Editing a minibinder against a DUF3240 protein

The starting design, a 67-residue minibinder, had no reliably modelled position on its target, a DUF3240 domain-containing protein from Pseudomonadota. All structures and binding effects here were computed, not measured.

Target: MTADTALTTPDCLLTLAVPAALEEDVLDLLRTLPHMAPGFTLVPAQGMGAHIHLASSMEQVQGRARRVLVQLAIVQTQVEPLIDALRKALPTPQIAYWAAPLLAFGRLGSLS

Starting binder: SREEVIDALAALAAAEDAELIVTESGQVIILYPDGTVRFGTIINANDDDDDYFRFNGVSLRYKPLDR

Here is the predicted structure of the unmutated complex.
């Protein structure tokens, strides 16, 4: 198995829960790391409960903070290096992450 | 109602010192301080006023007594 084949077959879904105020910083950083994070999907969300930073007057009234979930399908062995790079640049408890195995990855057509 | 389900989940999460994240599609993520992550889905009962929350195979029906 060549290294290129192992690096191009995602087997893990990494999700970052990012405060809206830090969204651009996270996306900018991911764009400098295309070999680990070649692409991502953004899902808008709201955060509530404990440990929520309510940054605006509207958030303080509503008790809800804007979040963005940044989702990446990546190779499992790249999760730790990617998280290490993100932690060095953005050492904040306001960004959480979790990783889950992908049952399968494929495309319905050829990329040729 | 969906808001009542979300408010109840937020109160439960706060009582356990956890963060609740909800998407517009009804995905629910609960982040615990020990690093545990739980996933669920809010299910709207198709314009009835009944909302369901499903979490690891457990459903929470949120409607008044006597209905």
């Amino acid at each position: 198995m060549t290294a290129d084949t192992a690096l191009t077959t995602p087997d893990c879904l990494l999700t970052l829960a990012v405060p809206a105020a830090l969204e651009e910083d996270v996306l900018d950083l991911l764009r400098t790391l295309p070999h680990m994070a070649p692409g991502f999907t953004l899902v808008p969300a709201q955060g509530m409960g404990a440990h929520i930073h309510l940054a605006s007057s509207m958030e303080q009234v509503q008790g809800r903070a804007r979040r963005v979930l940044v989702q990446l399908a990546i190779v499992q062995t790249q999760v730790e290096p990617l998280i290490d790079a993100l932690r060095k640049a953005l050492p904040t408890p306001q960004i959480a992450y979790w990783a889950a195995p992908l049952l399968a990855f494929g495309r319905l057509g050829s990329l040729s | 109602s969906r808001e009542e389900v979300i408010d109840a989940l937020a109160a439960l999460a706060a009582a356990e010192d956890a963060e609740l994240i909800v998407t517009e599609s009804g995905q629910v993520i609960i982040l615990y301080p020990d690093g545990t992550v739980r996933f669920g889905t809010i299910i709207n009962a198709n314009d009835d006023d009944d909302d369901y929350f499903r979490f690891n195979g457990v459903s929470l029906r949120y409607k008044p007594l006597d209905r």

The first variant made the binder edits A14E, L60A and R67Q, at positions with no established contacts. Together they likely favored complex formation, becoming the running best. Glu14 hydrogen-bonded to the backbone of target Ala50, perhaps steadying the binder's helix, while Ala60 grazed the target and Gln67 made no lasting contact.

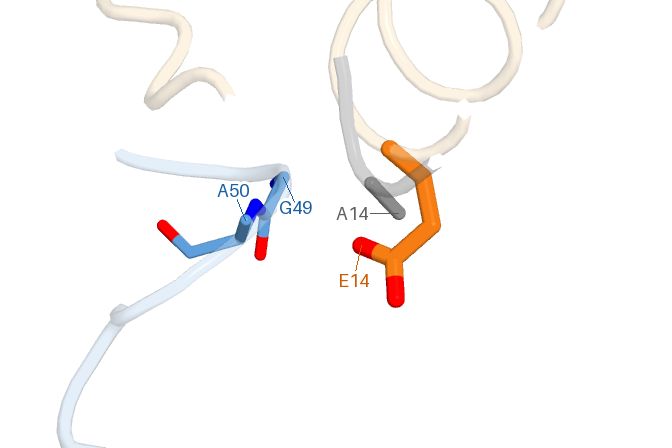
A14E near target Gly49 and Ala50, with the old side chain gray, the new one orange and the target blue. Only one of the repeated predictions is pictured each time, with dashes for its possible hydrogen bonds; the text goes by what most predictions agree on, which may be fewer bonds.

E19K, L20Y and L65F changed residues resting on target Ile52, Met48 and the Ile83/Ile95/Tyr97 patch, respectively. With these edits, the complex was predicted to be less stable. No dependable placement emerged; the aromatic rings may have been too bulky.

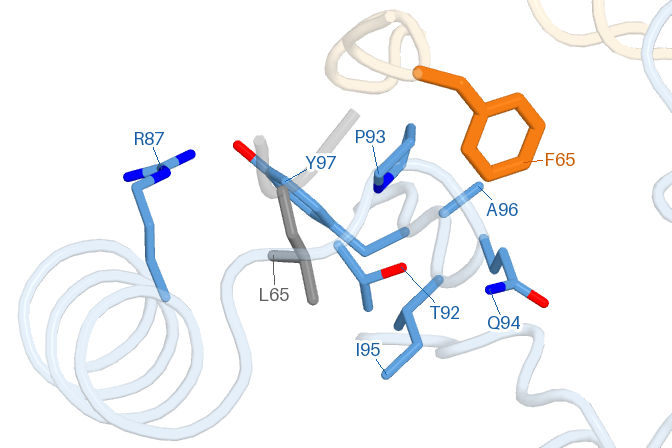
L65F laid onto the earlier design's pose, near target Arg87, Ile95 and Tyr97.

Next came D17Q, A18M and L31P. Asp17 had hydrogen-bonded to target His51, Ala18's backbone to target Ala50, and Leu31 had touched target Trp98. Predicted binding deteriorated, and the pose became uncertain. Proline lacks a backbone NH and may have disrupted its strand.

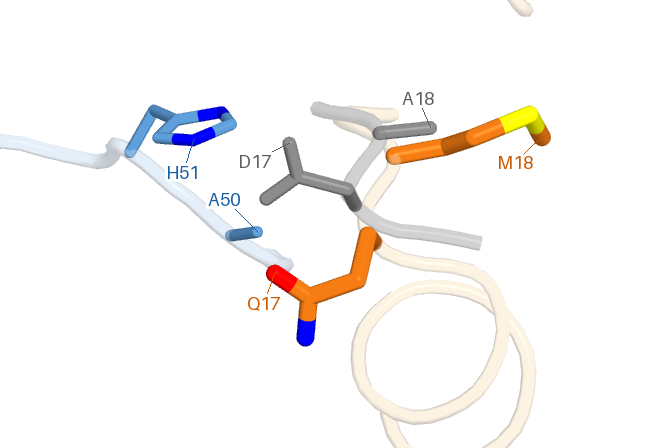
A18M and D17Q beside target Ala50 and His51.

I6R, E14D and F39T altered the contacts with target Met48, Ala50 and Trp98, respectively. This form performed worse than the running best in the model, finding no clear position. Losing hydrophobic cover over Met48 and Trp98 was one plausible cause.

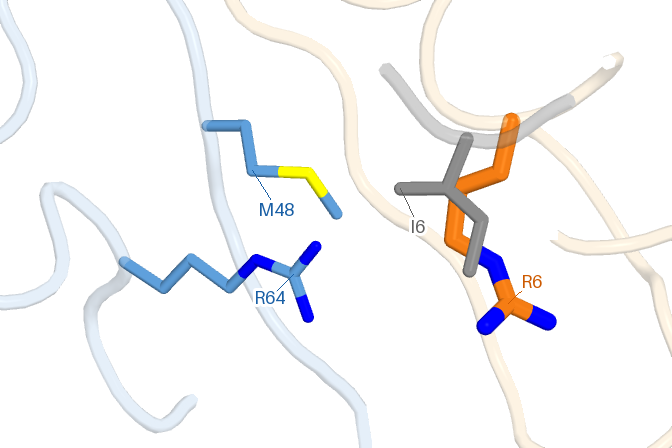
I6R near target Met48 and Arg64.

A13E, A18K and E24Q replaced residues that brushed target Gly49, bonded to target Ala50 and leaned on target Pro44. These edits would probably have compromised binding. The placement was unreliable, and the contacts did not explain why.

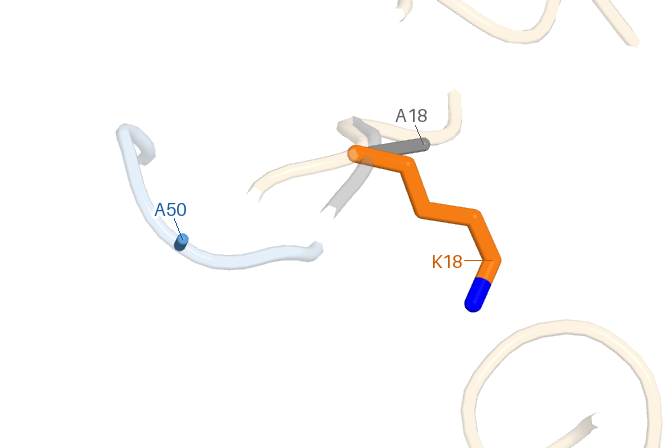
A18K beside target Ala50.

In I6Q, A13M and L20M, the old Ile6 and Leu20 flanked target Met48, and Ala13 skimmed target Gly49. The edits likely left complex formation about unchanged. Gln6 and Met13 made only glancing contact, but Met20 kept both the packing and the backbone bond to Met48, suggesting that a flexible hydrophobic chain fitted.

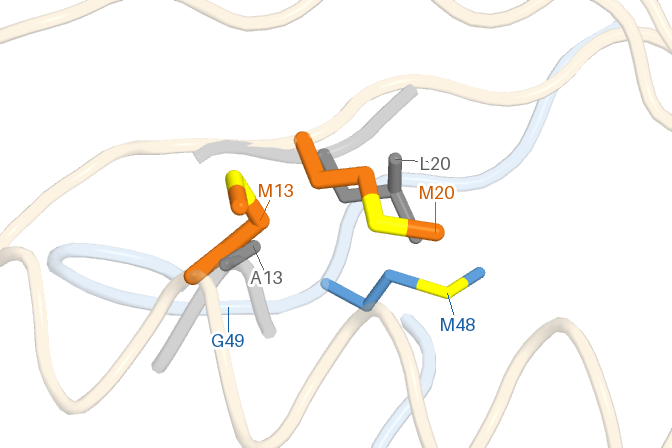
L20M and A13M by target Met48 and Gly49.

A60Y, R61E and D66E changed two residues grazing the target around Ala99, plus Asp66, which lay along target Pro91, Thr92 and Pro93. The modelled complex was about as stable as before. None of the replacements held a contact, so the originals probably contributed little.

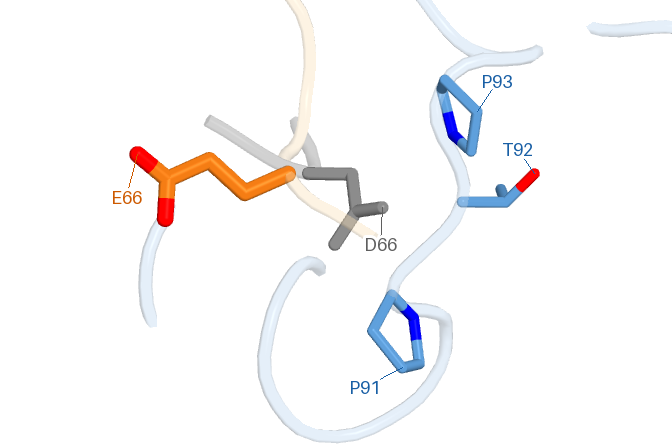
D66E near target Pro91, Thr92 and Pro93.

A18I, E19R and V37K involved residues meeting target Ala50, Ile52 and Trp98, respectively. Relative to the running best, predicted binding deteriorated sharply, with no settled pose. Arg19 may have been repelled by target Arg67, and Lys37 put a charge where hydrophobic packing had been.

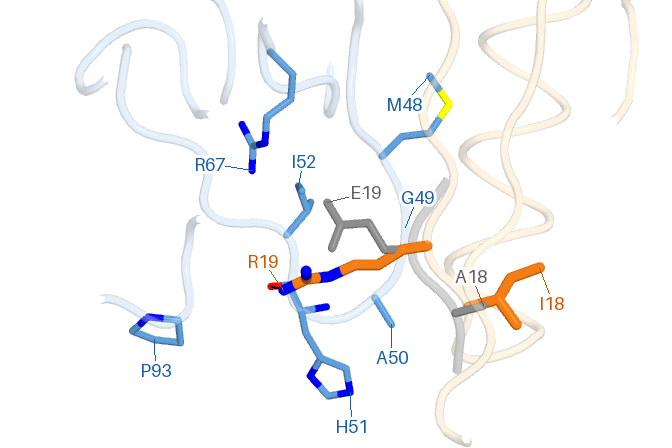
E19R and A18I near target Ala50, His51, Ile52 and Arg67.

E14W, I21S and D66I changed the partners of target Ala50, Trp98 and the Pro91 loop. This form was computed to perform on a par with the running best. Trp14 lay against target Gly49 and Ala50, Ser21 hydrogen-bonded to target Arg67, and Ile66 stayed on the loop. New contacts may have offset lost ones.

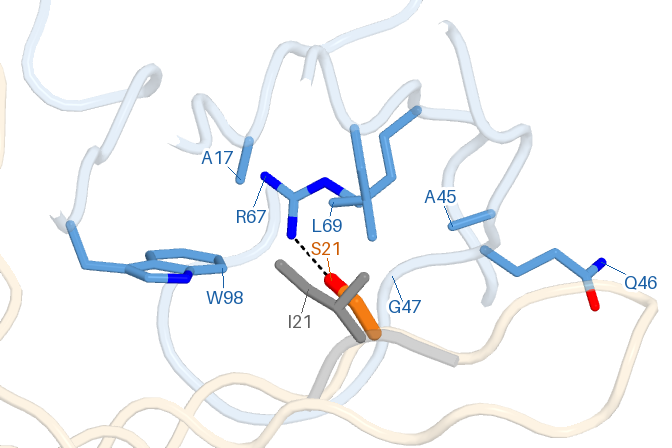
I21S among target Ala17, Arg67, Leu69 and Trp98.

L20W, T23W and D66V replaced side chains touching target Met48, Val43 and the Pro91 loop. Binding would probably have been severely compromised. The model could not place the binder firmly, possibly because the tryptophans crowded its first strand away from the target.

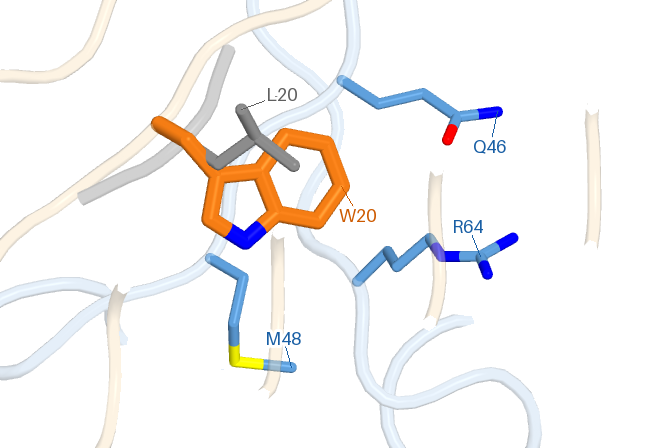
L20W near target Gln46, Met48 and Arg64.

D7P, E19K and I21V followed. Asp7 had formed a salt bridge with target Arg64, while Glu19 and Ile21 touched target Ile52 and Trp98. The edits likely disfavored complex formation, leaving the pose unresolved. Proline removed the bridging charge and may have bent the helix; a positive residue 19 was again suspect.

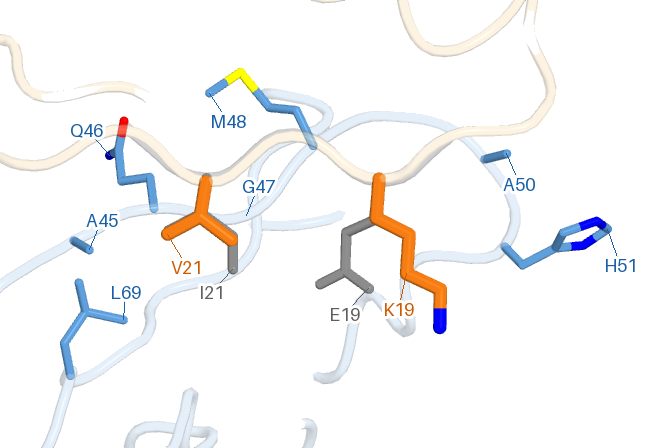
E19K and I21V along target Ala45 to Met48, Ala50 and His51.

A18L, I21M and L65Q altered residues contacting target Ala50, Trp98 and the Ile83 patch. The complex was expected to be about as stable as before. Leu18 kept its backbone bond, and Met21 reached target Ala17 as well as Trp98. Gln65 lost its hold on the patch, and the contacts did not explain why that cost so little.

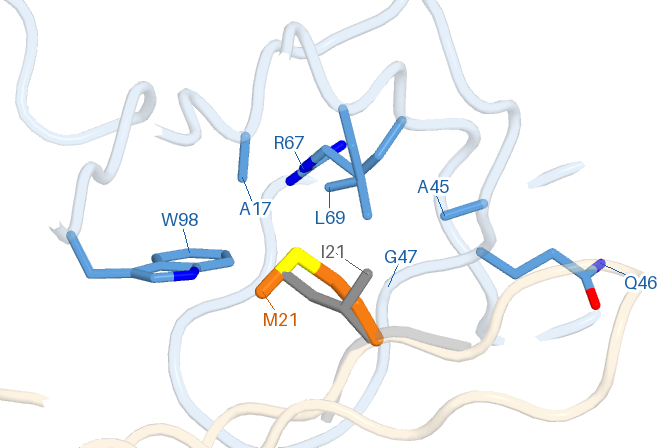
I21M among target Ala17, Arg67, Leu69 and Trp98.

With R61N, K63E and D66E, the outgoing Arg61 skimmed the target's strand, Lys63 rested on target Tyr97, and Asp66 on the Pro91 loop. Predicted binding persisted essentially unchanged. All three replacements disengaged and Leu65 lost some contacts, suggesting that the binder's tail was only loosely attached.

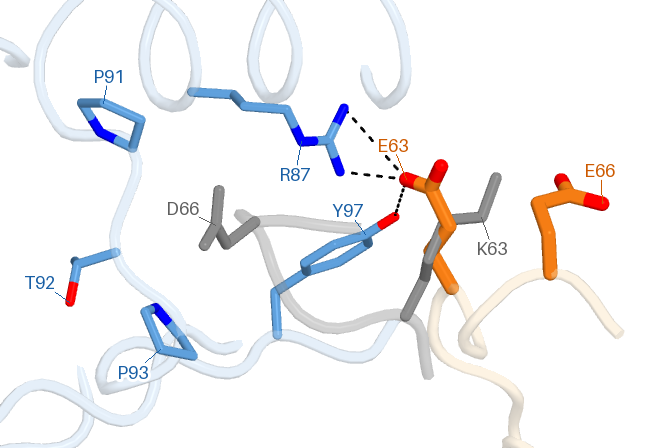
K63E and D66E near target Arg87, Pro91 to Pro93 and Tyr97.

Then came I21L, P64T and D66N. Ile21 had touched target Trp98, Pro64 had grazed target Arg87 and Ile95, and Asp66 had lain on the Pro91 loop. This form performed far better in the model and became the running best. Leu21 met target Arg67, and Thr64 settled onto target Pro93, Ile95 and Ala96. The backbones of Leu65 and Asn66 bonded to target Thr92, while Leu65 and Ile29 gained target Leu86 and Leu69, respectively. Removing proline's rigid ring may have let the tail lie closer.

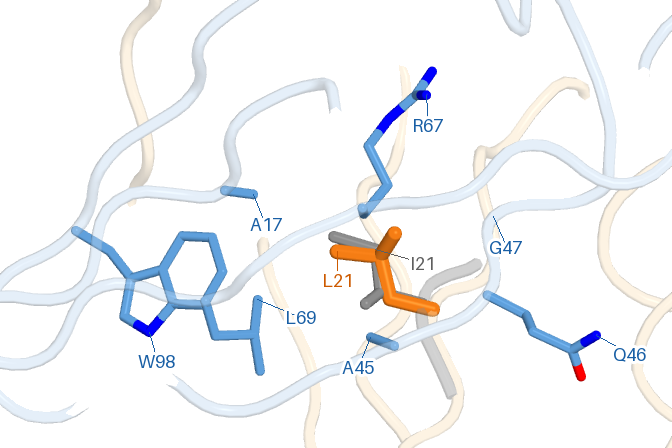
I21L among target Ala17, Arg67, Leu69 and Trp98.

E14K, L20I and N66D changed residues now against target Gly49, Met48 and Thr92/Pro93. Binding would probably have been largely untouched. Lys14 made only light contact, while Ile20 and Asp66 preserved their predecessors' interactions. Asn66 therefore seemed unnecessary for the preceding gain.

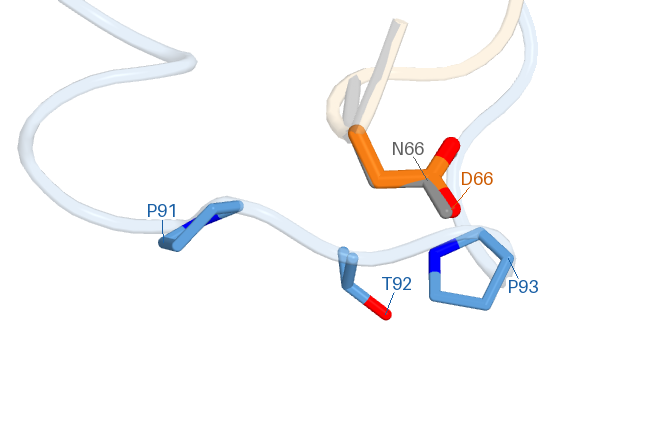
N66D beside target Pro91, Thr92 and Pro93.

E3K, V22I and L65W came next. Glu3 had a salt bridge to target Arg64, Val22 touched target Gln46 and Met48, and Leu65 filled the Ile83 patch. The edits likely disfavored complex formation strongly. Ile22 kept its contacts, but both Glu3's and Asp7's bridges to Arg64 vanished. Trp65 occupied the patch and bonded to the backbone of target Leu90, yet lost the backbone bonds Leu65 had made. Charge reversal and bulk could both have contributed.

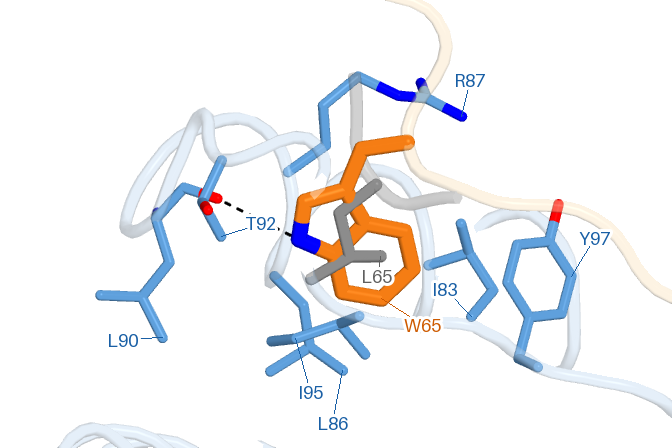
L65W among target Ile83, Leu86, Arg87, Leu90, Ile95 and Tyr97.

L21I, I29V and K63R altered the partners of target Arg67, Leu69/Trp98 and Tyr97. The predicted complex remained about as stable. Ile21 made only faint contacts, and Val29 kept just Trp98. Arg63 added a hydrogen bond to Tyr97 but approached the like-charged target Arg87. With Leu21 also apparently dispensable, P64T looked the likeliest source of the large gain, though it was never tried alone.

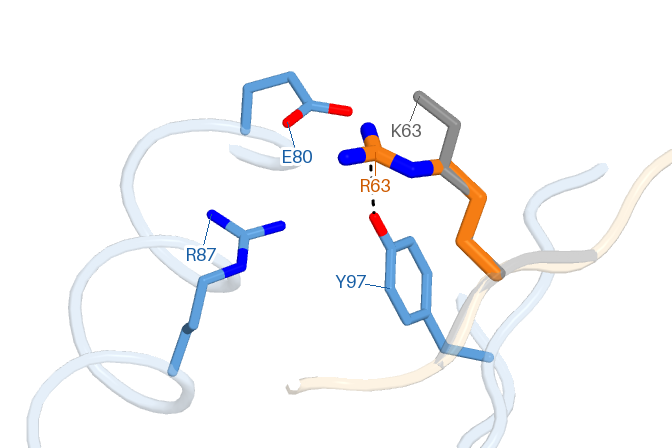
K63R near target Glu80, Arg87 and Tyr97.

A13I, L31K and N66R replaced residues that brushed target Gly49, covered target Trp98 and held target Thr92/Pro93. Computed binding deteriorated. Ile13 made no lasting contact, Lys31 only skimmed target Ala96 and Trp98, and Arg66 kept its backbone bond but packed less. Weaker hydrophobic cover over Trp98 was a plausible cause.

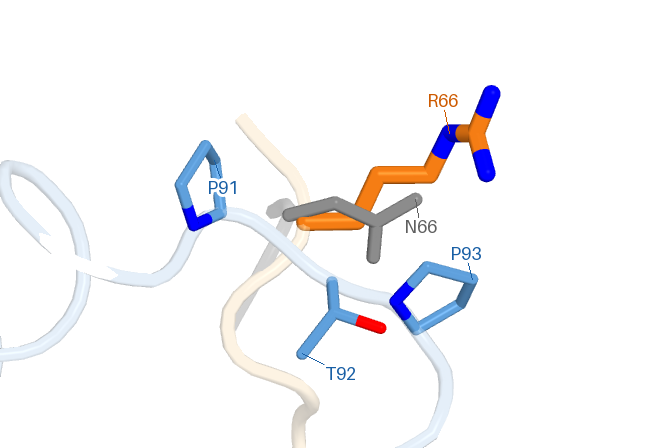
N66R beside target Pro91, Thr92 and Pro93.

The best design overall carried A14E, I21L, L60A, P64T, D66N and R67Q. It had a confidently modelled interface and was predicted to bind far better than the start.

Final binder: SREEVIDALAALAEAEDAELLVTESGQVIILYPDGTVRFGTIINANDDDDDYFRFNGVSARYKTLNQ

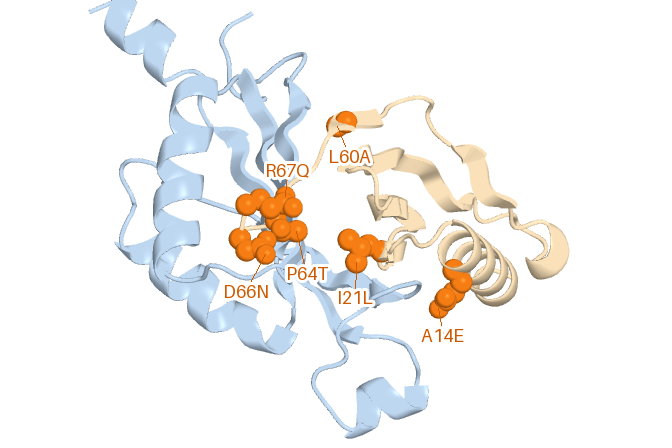
The final complex, with the target pale blue, the binder pale orange and side chains that differ from the start as orange spheres.

The predictions favored a binder that made backbone hydrogen bonds along two stretches of the target: binder residues 18, 20 and 22 with target Ala50, Met48 and Gln46, and binder residues 63, 65 and 66 with target Tyr97, Ile95 and Thr92. That tail fared best with threonine in place of proline at 64, and with Leu65 in the patch formed by target Ile83, Leu86, Ile95 and Tyr97.

Hydrophobic binder side chains covered target Met48 (Ile6, Ala10, Leu20, Val22) and Trp98 (Ile29, Leu31, Val37, Phe39, Tyr62), and acidic ones faced target Arg64 (Glu3, Asp7) and Arg67 (Glu19). Binder positions 14, 21 and 66 accepted several kinds of side chain. Since edits always came in groups, the cautions are inferences, but the predictions favored avoiding aromatics at 20 and 65, positive charges at 3 and 19, lysine against target Trp98, and proline within the binder's helix or strands.